Designing a minibinder against the ATP synthase epsilon chain

The target is the epsilon chain of bacterial ATP synthase, a small subunit in the enzyme's central stalk. The site considered here is made mostly of beta strands, with adjoining loops and a little of a helix, and it mixes nonpolar and charged side chains.

Target sequence: MSSATMTTENTFKFALVSPERILMSEDIKMVTVPGDDGDFGVLPNHAPLLSSLRDGIAVILRADGTEEKVFVSGGFADVNDNVCTILAEDAAALSDLDRAALEAEREKTSEHLKMVDEEEHDDLIKRTRLVRKLERIETKLALIA

Starting binder, a helical design of 63 residues: MDREEIVEFVGGSPEGRRRFIREILDLIAEGEDNEEALRRFRKLVSKIFRFKRRFERVLERNR

Here is the predicted structure of the unmutated complex.
Amino acid sequence: MSSATMTTENTFKFALVSPERILMSEDIKMVTVPGDDGDFGVLPNHAPLLSSLRDGIAVILRADGTEEKVFVSGGFADVNDNVCTILAEDAAALSDLDRAALEAEREKTSEHLKMVDEEEHDDLIKRTRLVRKLERIETKLALIA
Amino acid sequence: MDREEIVEFVGGSPEGRRRFIREILDLIAEGEDNEEALRRFRKLVSKIFRFKRRFERVLERNR
């Protein structure tokens, strides 16, 4: 939409959430979403869309013109009626990532994985979950390196 | 495979999924000061991802 059409078409409602918290809930100008089938951009009045997410960065252009970059993993994006909602198993603003905290969580998760390997020979589901958690931590560390 | 549980949980249709998204948005709109709304929000979102992970485990076992 060019700059001259209508003010109500400059923004749309956006929510980005994970099981732990609400990361964003506000009107925004645009979001670029890391969909499984490729990155896609959402603007006001975008056609209905449902997409699974790949691990990647959602890039949000806020109403005030600033950008926010958020790592997302394990979820989906829903677009309908001028509302975009991202639900992700894991999400974190890049600006909020802390190297020391991530390194501590990596060490803790590695210790849990070692205990699972020593104590529970049939708990492949818990092992898989811990491996996935480590992968997400490593991706976050790489993004801020 | 427990496909019916997956379909039931996510609403089984685009309309069902939109109602679920609306419920999340309504809980967010209650505000961060509303402890009960936040509790229900966390429970709802956590349930979705617990179910999604269960589905993924079933697929891994049946490969």

All structures and outcomes here are computed, so read every effect on binding as a prediction. Each step mutates the parent, meaning the best design so far, and is judged against it. The first parent is the starting binder, which cannot be placed on the target with confidence.

1. Tell me if A29D + I48F compromises predicted binding. It doesn't; it strengthens it. The binder now settles on the target, with D29 in its second helix forming a salt bridge to the target's K13 and F48 in its third helix resting against the target's F76. A carboxylate complements lysine, and one aromatic ring suits another. Either mutation or both could be responsible, and the pair becomes the parent.

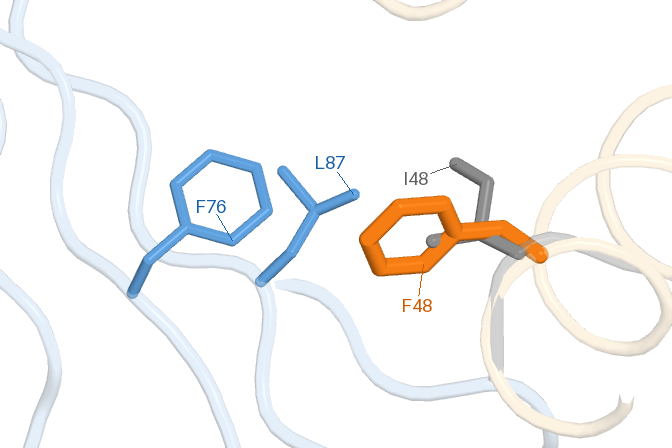
I48F beside the target's F76 and L87, with the old side chain gray, the new one orange and target residues blue. The close-ups each come from a single predicted structure, whose polar contacts are dashed; the text goes by what most predictions agree on, which may be fewer bonds.

2. Is this binder improved by D29W? It appears not; predicted binding worsens sharply. The binder's D29 pairs with the target's K13, whereas the tryptophan variant has no reliable placement. Since this is the only mutation, losing the negative charge, adding a bulky ring, or both are the likely cause. D29 stays.

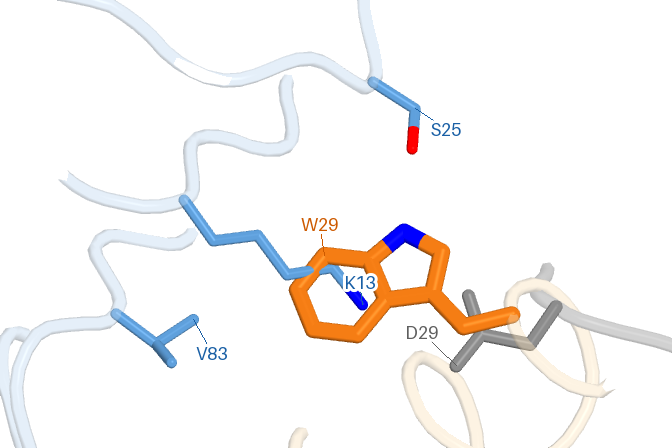
D29W laid onto the parent's pose, near the target's K13, S25 and V83.

3. Does I21R + F49V strengthen the binder's modeled hold on the target? No, it gets much weaker, and the pose becomes uncertain. In the parent, I21 in the second helix lies against the target's F76, D78 and T85, while F49 in the third covers the target's P19, L87, A88 and E89. Arginine brings charge into a close-fitting spot, and valine probably cannot span what the ring covers. The two effects cannot be separated, and neither mutation is kept.

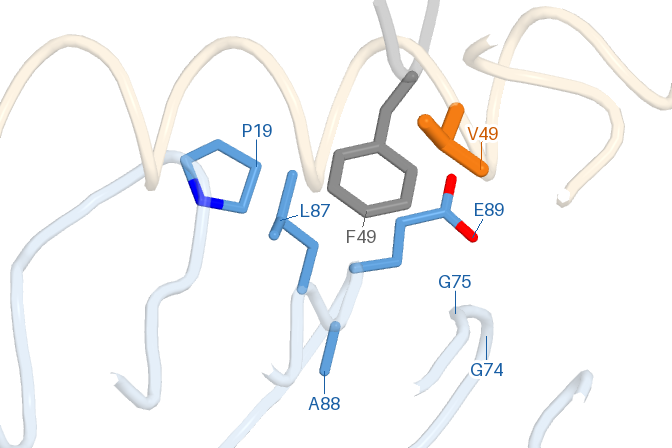
F49V laid onto the parent's pose, near the target's P19, L87, A88 and E89.

4. Tell me if R18F + F49D + R53S compromises predicted binding. Yes, severely, and no dependable pose remains. The parent's R18 only grazes the target's N80, but its R53 forms a salt bridge with the target's E89, despite lying near the like-charged R129. Serine cannot make that bridge, and aspartate in place of the binder's F49 would bring a negative charge to a largely nonpolar patch beside the same glutamate. The parent stands.

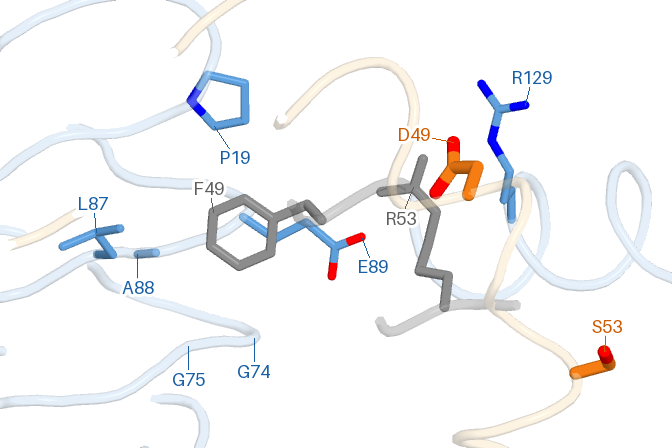
F49D + R53S laid onto the parent's pose, near the target's P19, L87, E89 and R129.

5. Is this binder improved by F20L + L38S + R42H + F49M? It appears not; modeled binding is far worse, and the placement is doubtful. The parent's F20 and F49 both touch the target's L87, while its L38 brushes the target's I22 and its R42 brushes the target's P19 and E20. Leucine and methionine are still hydrophobic, so the flat shape of the rings may matter, though the other two mutations could share the blame. All are dropped.

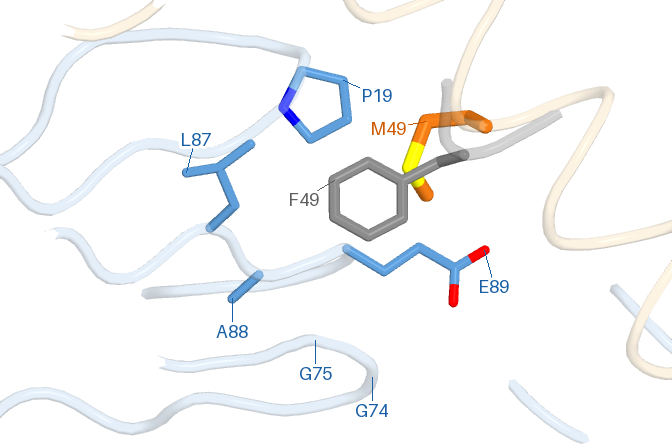
F49M laid onto the parent's pose, near the target's P19, G75, L87 and E89.

6. Does R17S + F49H + R53M strengthen the predicted hold? No, it weakens greatly, leaving no trustworthy pose. The parent's R17, in the second helix, lies along the target's L50 and forms a salt bridge with its D78. This variant gives up that charge pair and the one between the binder's R53 and the target's E89. Histidine also offers the target's P19 and L87 a smaller, more polar ring than F49 does. Any of these could hurt, and the parent is unchanged.

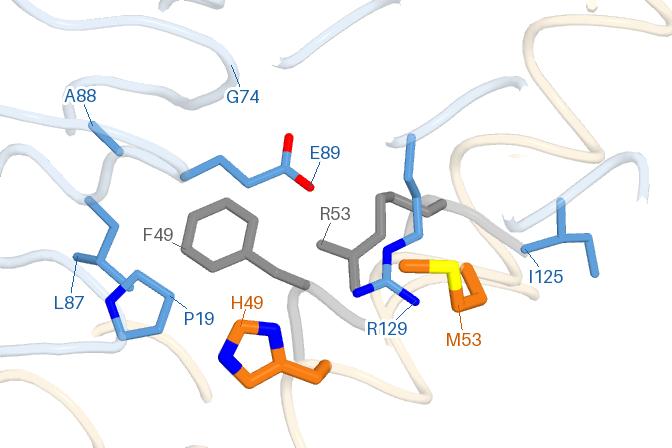
F49H + R53M laid onto the parent's pose, near the target's P19, L87, E89 and R129.

7. Tell me if I24V compromises modeled binding. It doesn't; it strengthens it. Neither isoleucine nor valine at this position in the binder's second helix touches the target consistently, so the contacts do not explain the gain. Removing one carbon might alter how the binder's own helices fit together. V24 joins the parent.

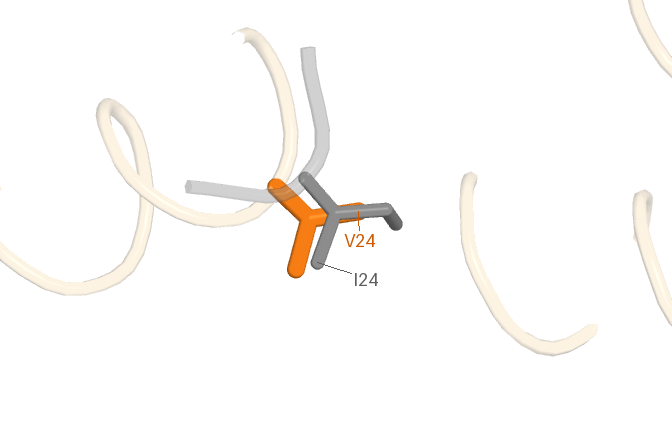
I24V, with no target residue close enough to be drawn.

8. Is this binder improved by L25F? It appears not; predicted binding falls steeply. The parent's L25, in the second helix, makes only light contact with the target's K13, A15, V83 and T85, yet with phenylalanine there the pose is no longer credible. A light contact evidently need not mean spare room, and the rigid ring may fit poorly against these strands. L25 is retained.

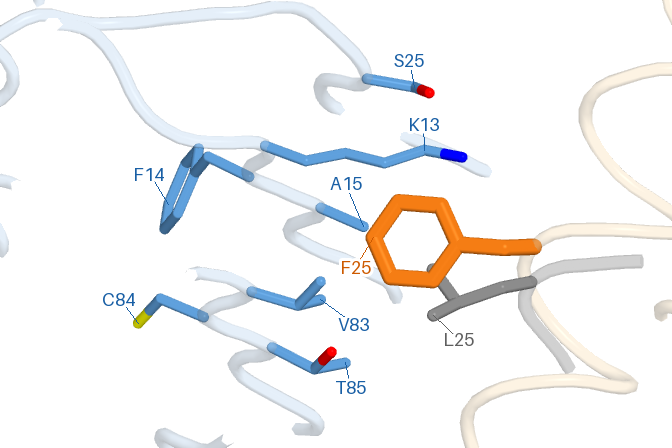
L25F near the target's K13, A15, V83 and T85.

9. Does R17K + V45E + F48Y + F49Y strengthen the modeled hold? No, it gets weaker, and the binder sits in a different pose. Its K17 keeps the salt bridge to the target's D78 and touches N80. Its Y48 reaches the target's L50, F76, D78 and L87, with a hydrogen bond to D78. But the binder's Y49 loses the patch that F49 covers, and E45 merely skims the target's L50, where V45 meets its P19 and L87. The new contacts apparently do not repay the lost nonpolar ones, and the variant is set aside.

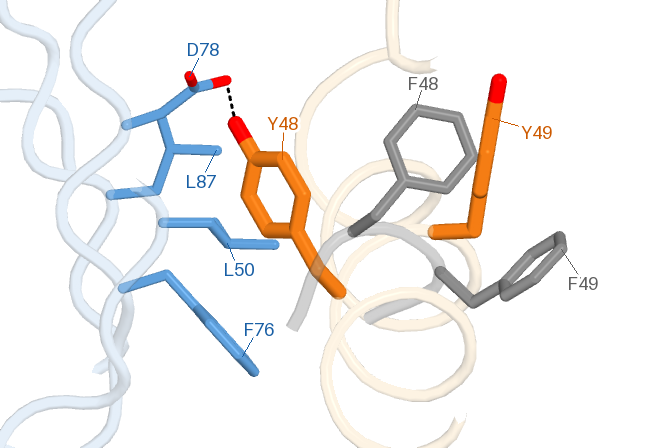
F48Y + F49Y near the target's L50, F76, D78 and L87, with the old binder laid onto the new pose.

10. Tell me if R17S + R42I compromises predicted binding. Yes, it does, and the pose shifts. Neither new side chain keeps a lasting contact with the target. The binder loses R17's grip on the target's L50 and D78, along with R42's slight contact with the target's P19 and E20. Serine is short and uncharged, making R17S the likelier culprit, though it is not tested alone. Both arginines stay.

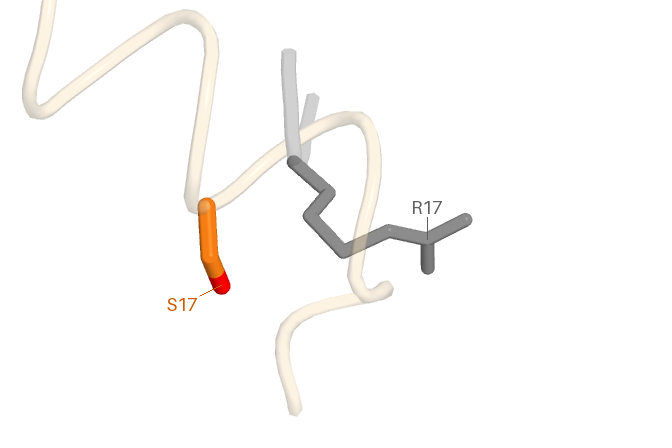
R17S with the old binder laid onto the new pose and no target residue close enough to be drawn.

11. Is this binder improved by S46A + F48I + F49L? It appears not; computed binding is much worse, with no convincing pose. The parent's S46 only just reaches the target's P19, but its F48 meets the target's F76 and its F49 spreads over the target's P19, G75, L87, A88 and E89. Branched aliphatic chains preserve the greasy character but probably cover less than the rings do. The parent is kept.

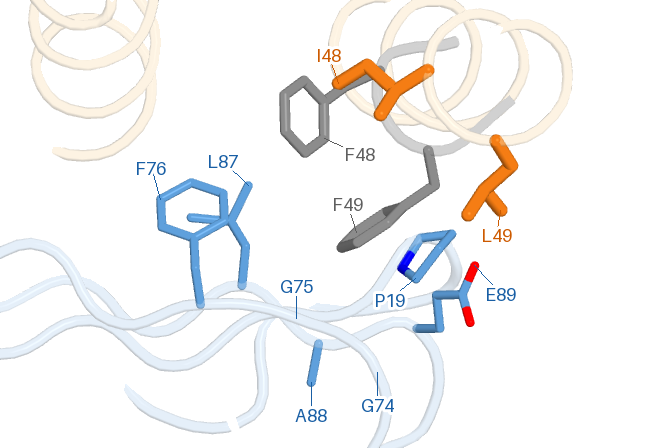
F48I + F49L laid onto the parent's pose, near the target's P19, F76, L87 and E89.

12. Does L25K + D29K + R61G strengthen the predicted hold? No, it becomes far weaker, and the binder cannot be placed reliably. In the parent, L25 and D29 both lie by the target's K13, while R61 stays clear of the target. The new lysines would replace a salt bridge with repulsion between positive charges, a plausible reason for the loss. None of this carries forward.

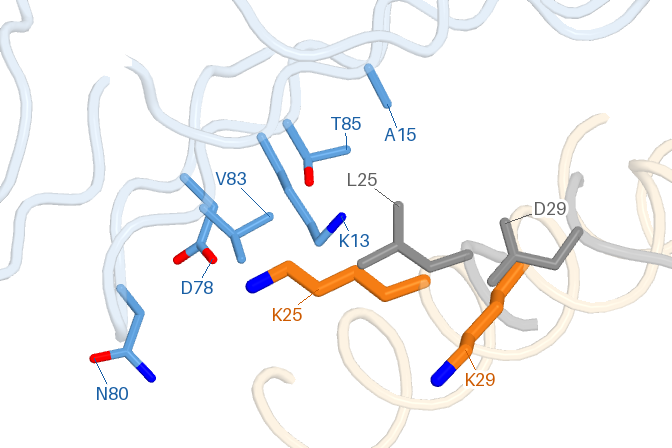
L25K + D29K near the target's K13, A15, V83 and T85.

13. Tell me if L25H + F41V + R42N + F49W compromises modeled binding. Yes, heavily, and the pose is unresolved. The parent's F41, in the third helix, rests on the target's V17, R21 and I22, which valine would probably cover poorly. Tryptophan may be too large for the patch under the binder's F49, histidine again puts a ring in place of L25, and asparagine replaces the lightly engaged R42. No single cause can be assigned, and the parent remains.

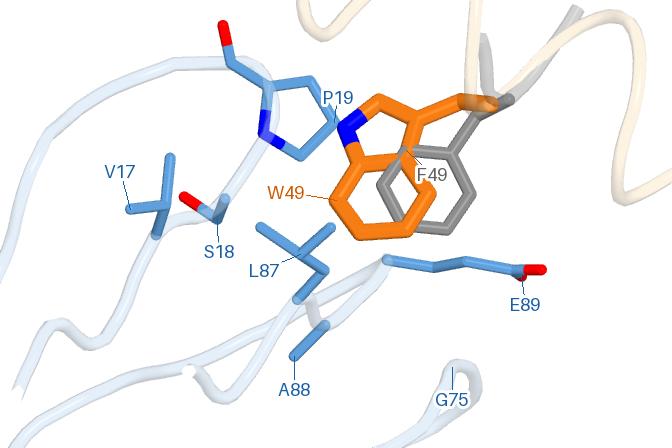
F49W near the target's V17, P19, L87 and E89.

14. Is this binder improved by F20V + V45L? It appears not; predicted binding drops a long way. The binder's V20 does not reach the target's L87 as F20 does. Its L45 touches the target's V17, S18 and P19, where V45 touches P19 and L87, so both positions let go of L87. The binder's I21 also loses the target's F76, and its F41 loses the target's R21. Uncovering L87 may be the cost of this combination, which is discarded.

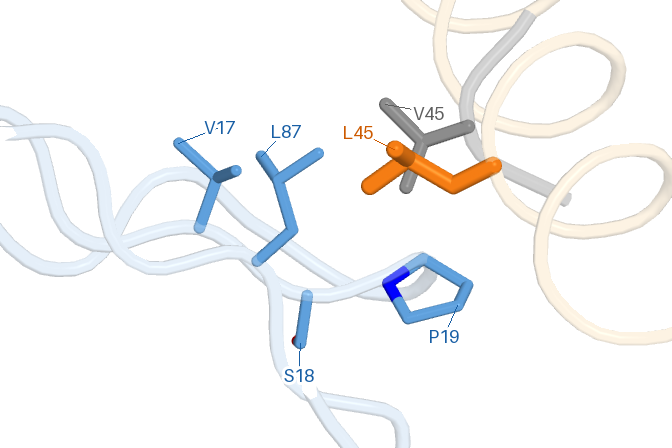
V45L beside the target's V17, S18, P19 and L87.

15. Does I21K + F41M + V45M strengthen the modeled hold? No, it is much weaker, with no settled placement. Lysine brings charge to where the binder's I21 fits against the target's F76, D78 and T85, as arginine does in step 3. Flexible methionines replace F41, which lies by the target's V17 and I22, and V45, which lies by its P19 and L87. Poorer nonpolar fit is a reasonable guess, and the parent stands.

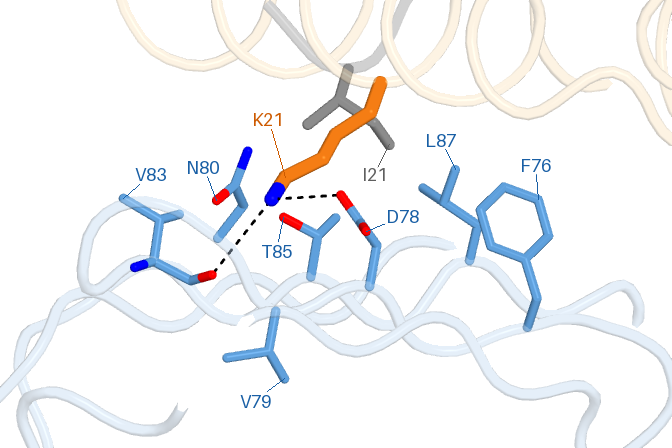
I21K near the target's F76, D78, T85 and L87.

16. Tell me if M1S + V10L + D33T compromises predicted binding. It doesn't; it strengthens it greatly. Binder positions 1 and 33 stay off the target, but L10 in the first helix reaches the target's F76, which the shorter valine does not. The binder's K52 also gains contact with that ring and its F48 with the target's L87, while its I21 loses F76. Better enclosure of F76 is the likeliest explanation, though V10L is not isolated. All three mutations enter the parent.

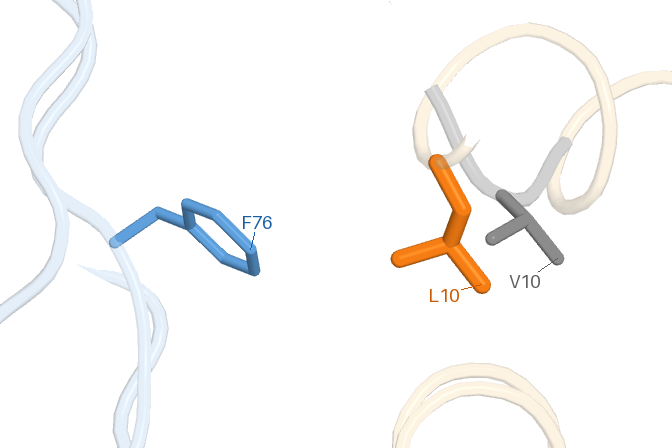
V10L beside the target's F76.

17. Is this binder improved by E8G + G11R + E36D + V45L? It appears so; predicted binding is stronger. Binder positions 8, 11 and 36 make no regular target contact, while L45 extends V45's contact with the target's P19 to V17 and S18. The binder's F9 now touches the target's D78, and its R17 gains hydrogen bonds to the backbone of the target's L49 and V79. The binder's L25 loses the target's V83, and its F41 loses the target's R21. V45L also appears in step 14, so its value may depend on the surrounding residues, or the other mutations may supply the gain. This set becomes the parent.

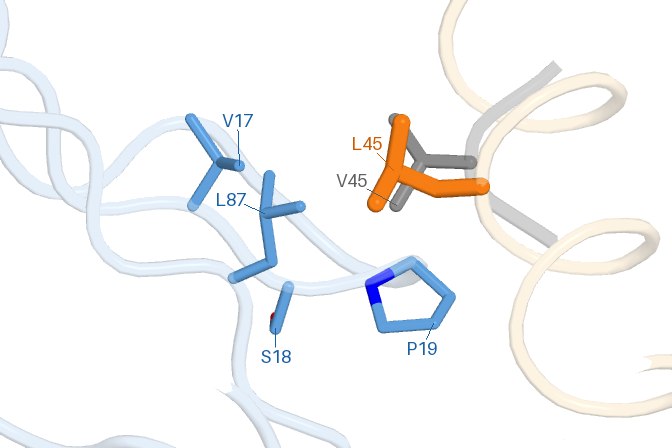
V45L next to the target's V17, S18, P19 and L87.

18. Does I28V + E30A + L44F strengthen the predicted hold? No, it gets far weaker. The binder's I28, in the second helix, spans the target's V17 and I22, but valine reaches only I22. The binder's F9 also loses the target's D78, and its F49 loses the target's G75. Positions 30 and 44 stay off the target, though a bulkier F44 could disturb the binder's own fold. The shorter V28 may be only part of the cause, and the parent is retained.

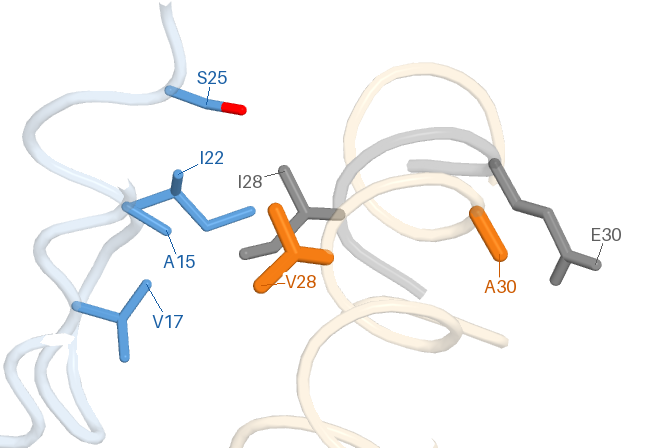
I28V + E30A near the target's A15, V17, I22 and S25.

19. Tell me if F20V + R22S + V58E compromises modeled binding. No, it stays about the same. The binder's V20 again falls short of the target's L87, but its V24 now touches that leucine, and positions 22 and 58 remain out of contact. The binder's F9 loses the target's D78, and its R17 loses the hydrogen bond to the target's V79 backbone. With V24 and F48 perhaps covering L87, F20 seems more dispensable here than step 14 suggests. Without a gain, the parent stays.

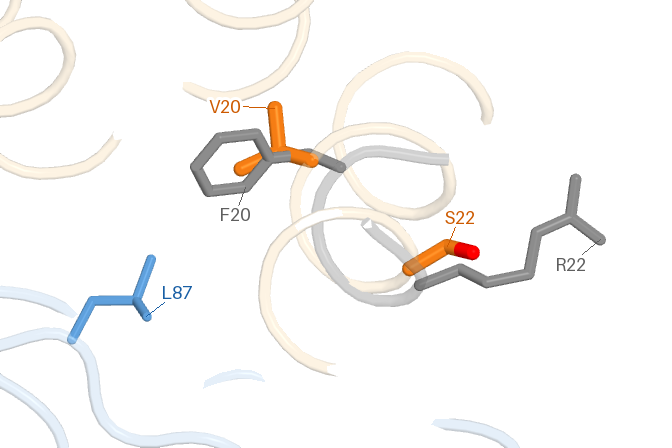
F20V + R22S near the target's L87.

The best design is the one from step 17, carrying M1S + E8G + V10L + G11R + I24V + A29D + D33T + E36D + V45L + I48F. It is predicted to bind far better than the starting binder, and its interface is modeled with confidence.

Final sequence: SDREEIVGFLRGSPEGRRRFIREVLDLIDEGETNEDALRRFRKLLSKFFRFKRRFERVLERNR

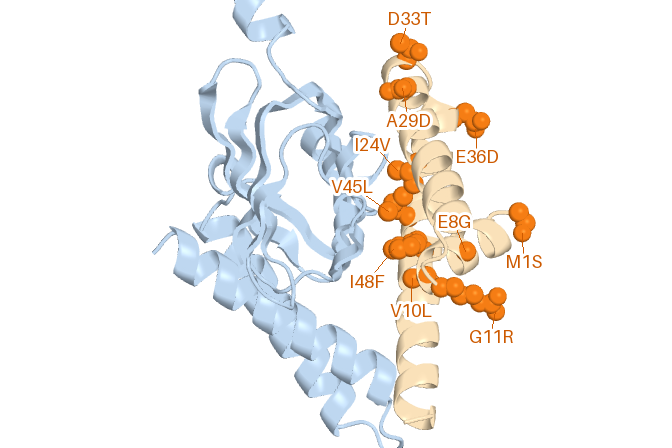
The final complex, with the target pale blue, the binder pale orange and side chains that differ from the start shown as orange spheres.

The predictions favor broad nonpolar cover of the target's F76 and L87. The binder's F9 and F48 touch both, its L10 and K52 add to F76, and its F20 adds to L87, though that last ring can be spared in some settings. Phenylalanine is favored at binder position 49, over the target's P19, G75, L87, A88 and E89. Every variant replacing it fares worse, although each carries other mutations too. Around the target's V17, the favored binder side chains are hydrophobic and long enough to reach: I28 and F41, which also meet the target's I22, and L45, which extends to its P19. The binder's I21 supplies a compact nonpolar fit against the target's D78 and T85.

Around this center, the predictions favor complementary charges: the binder's D29 with the target's K13, R17 with the target's D78 and nearby backbone, R18 with the target's D81, and R53 with the target's E89. They disfavor bulky rings at binder positions 25 and 29 and, on the evidence of combined mutations, positive charge at 21, 25 or 29, serine at 17, and shorter side chains at 28 or 41.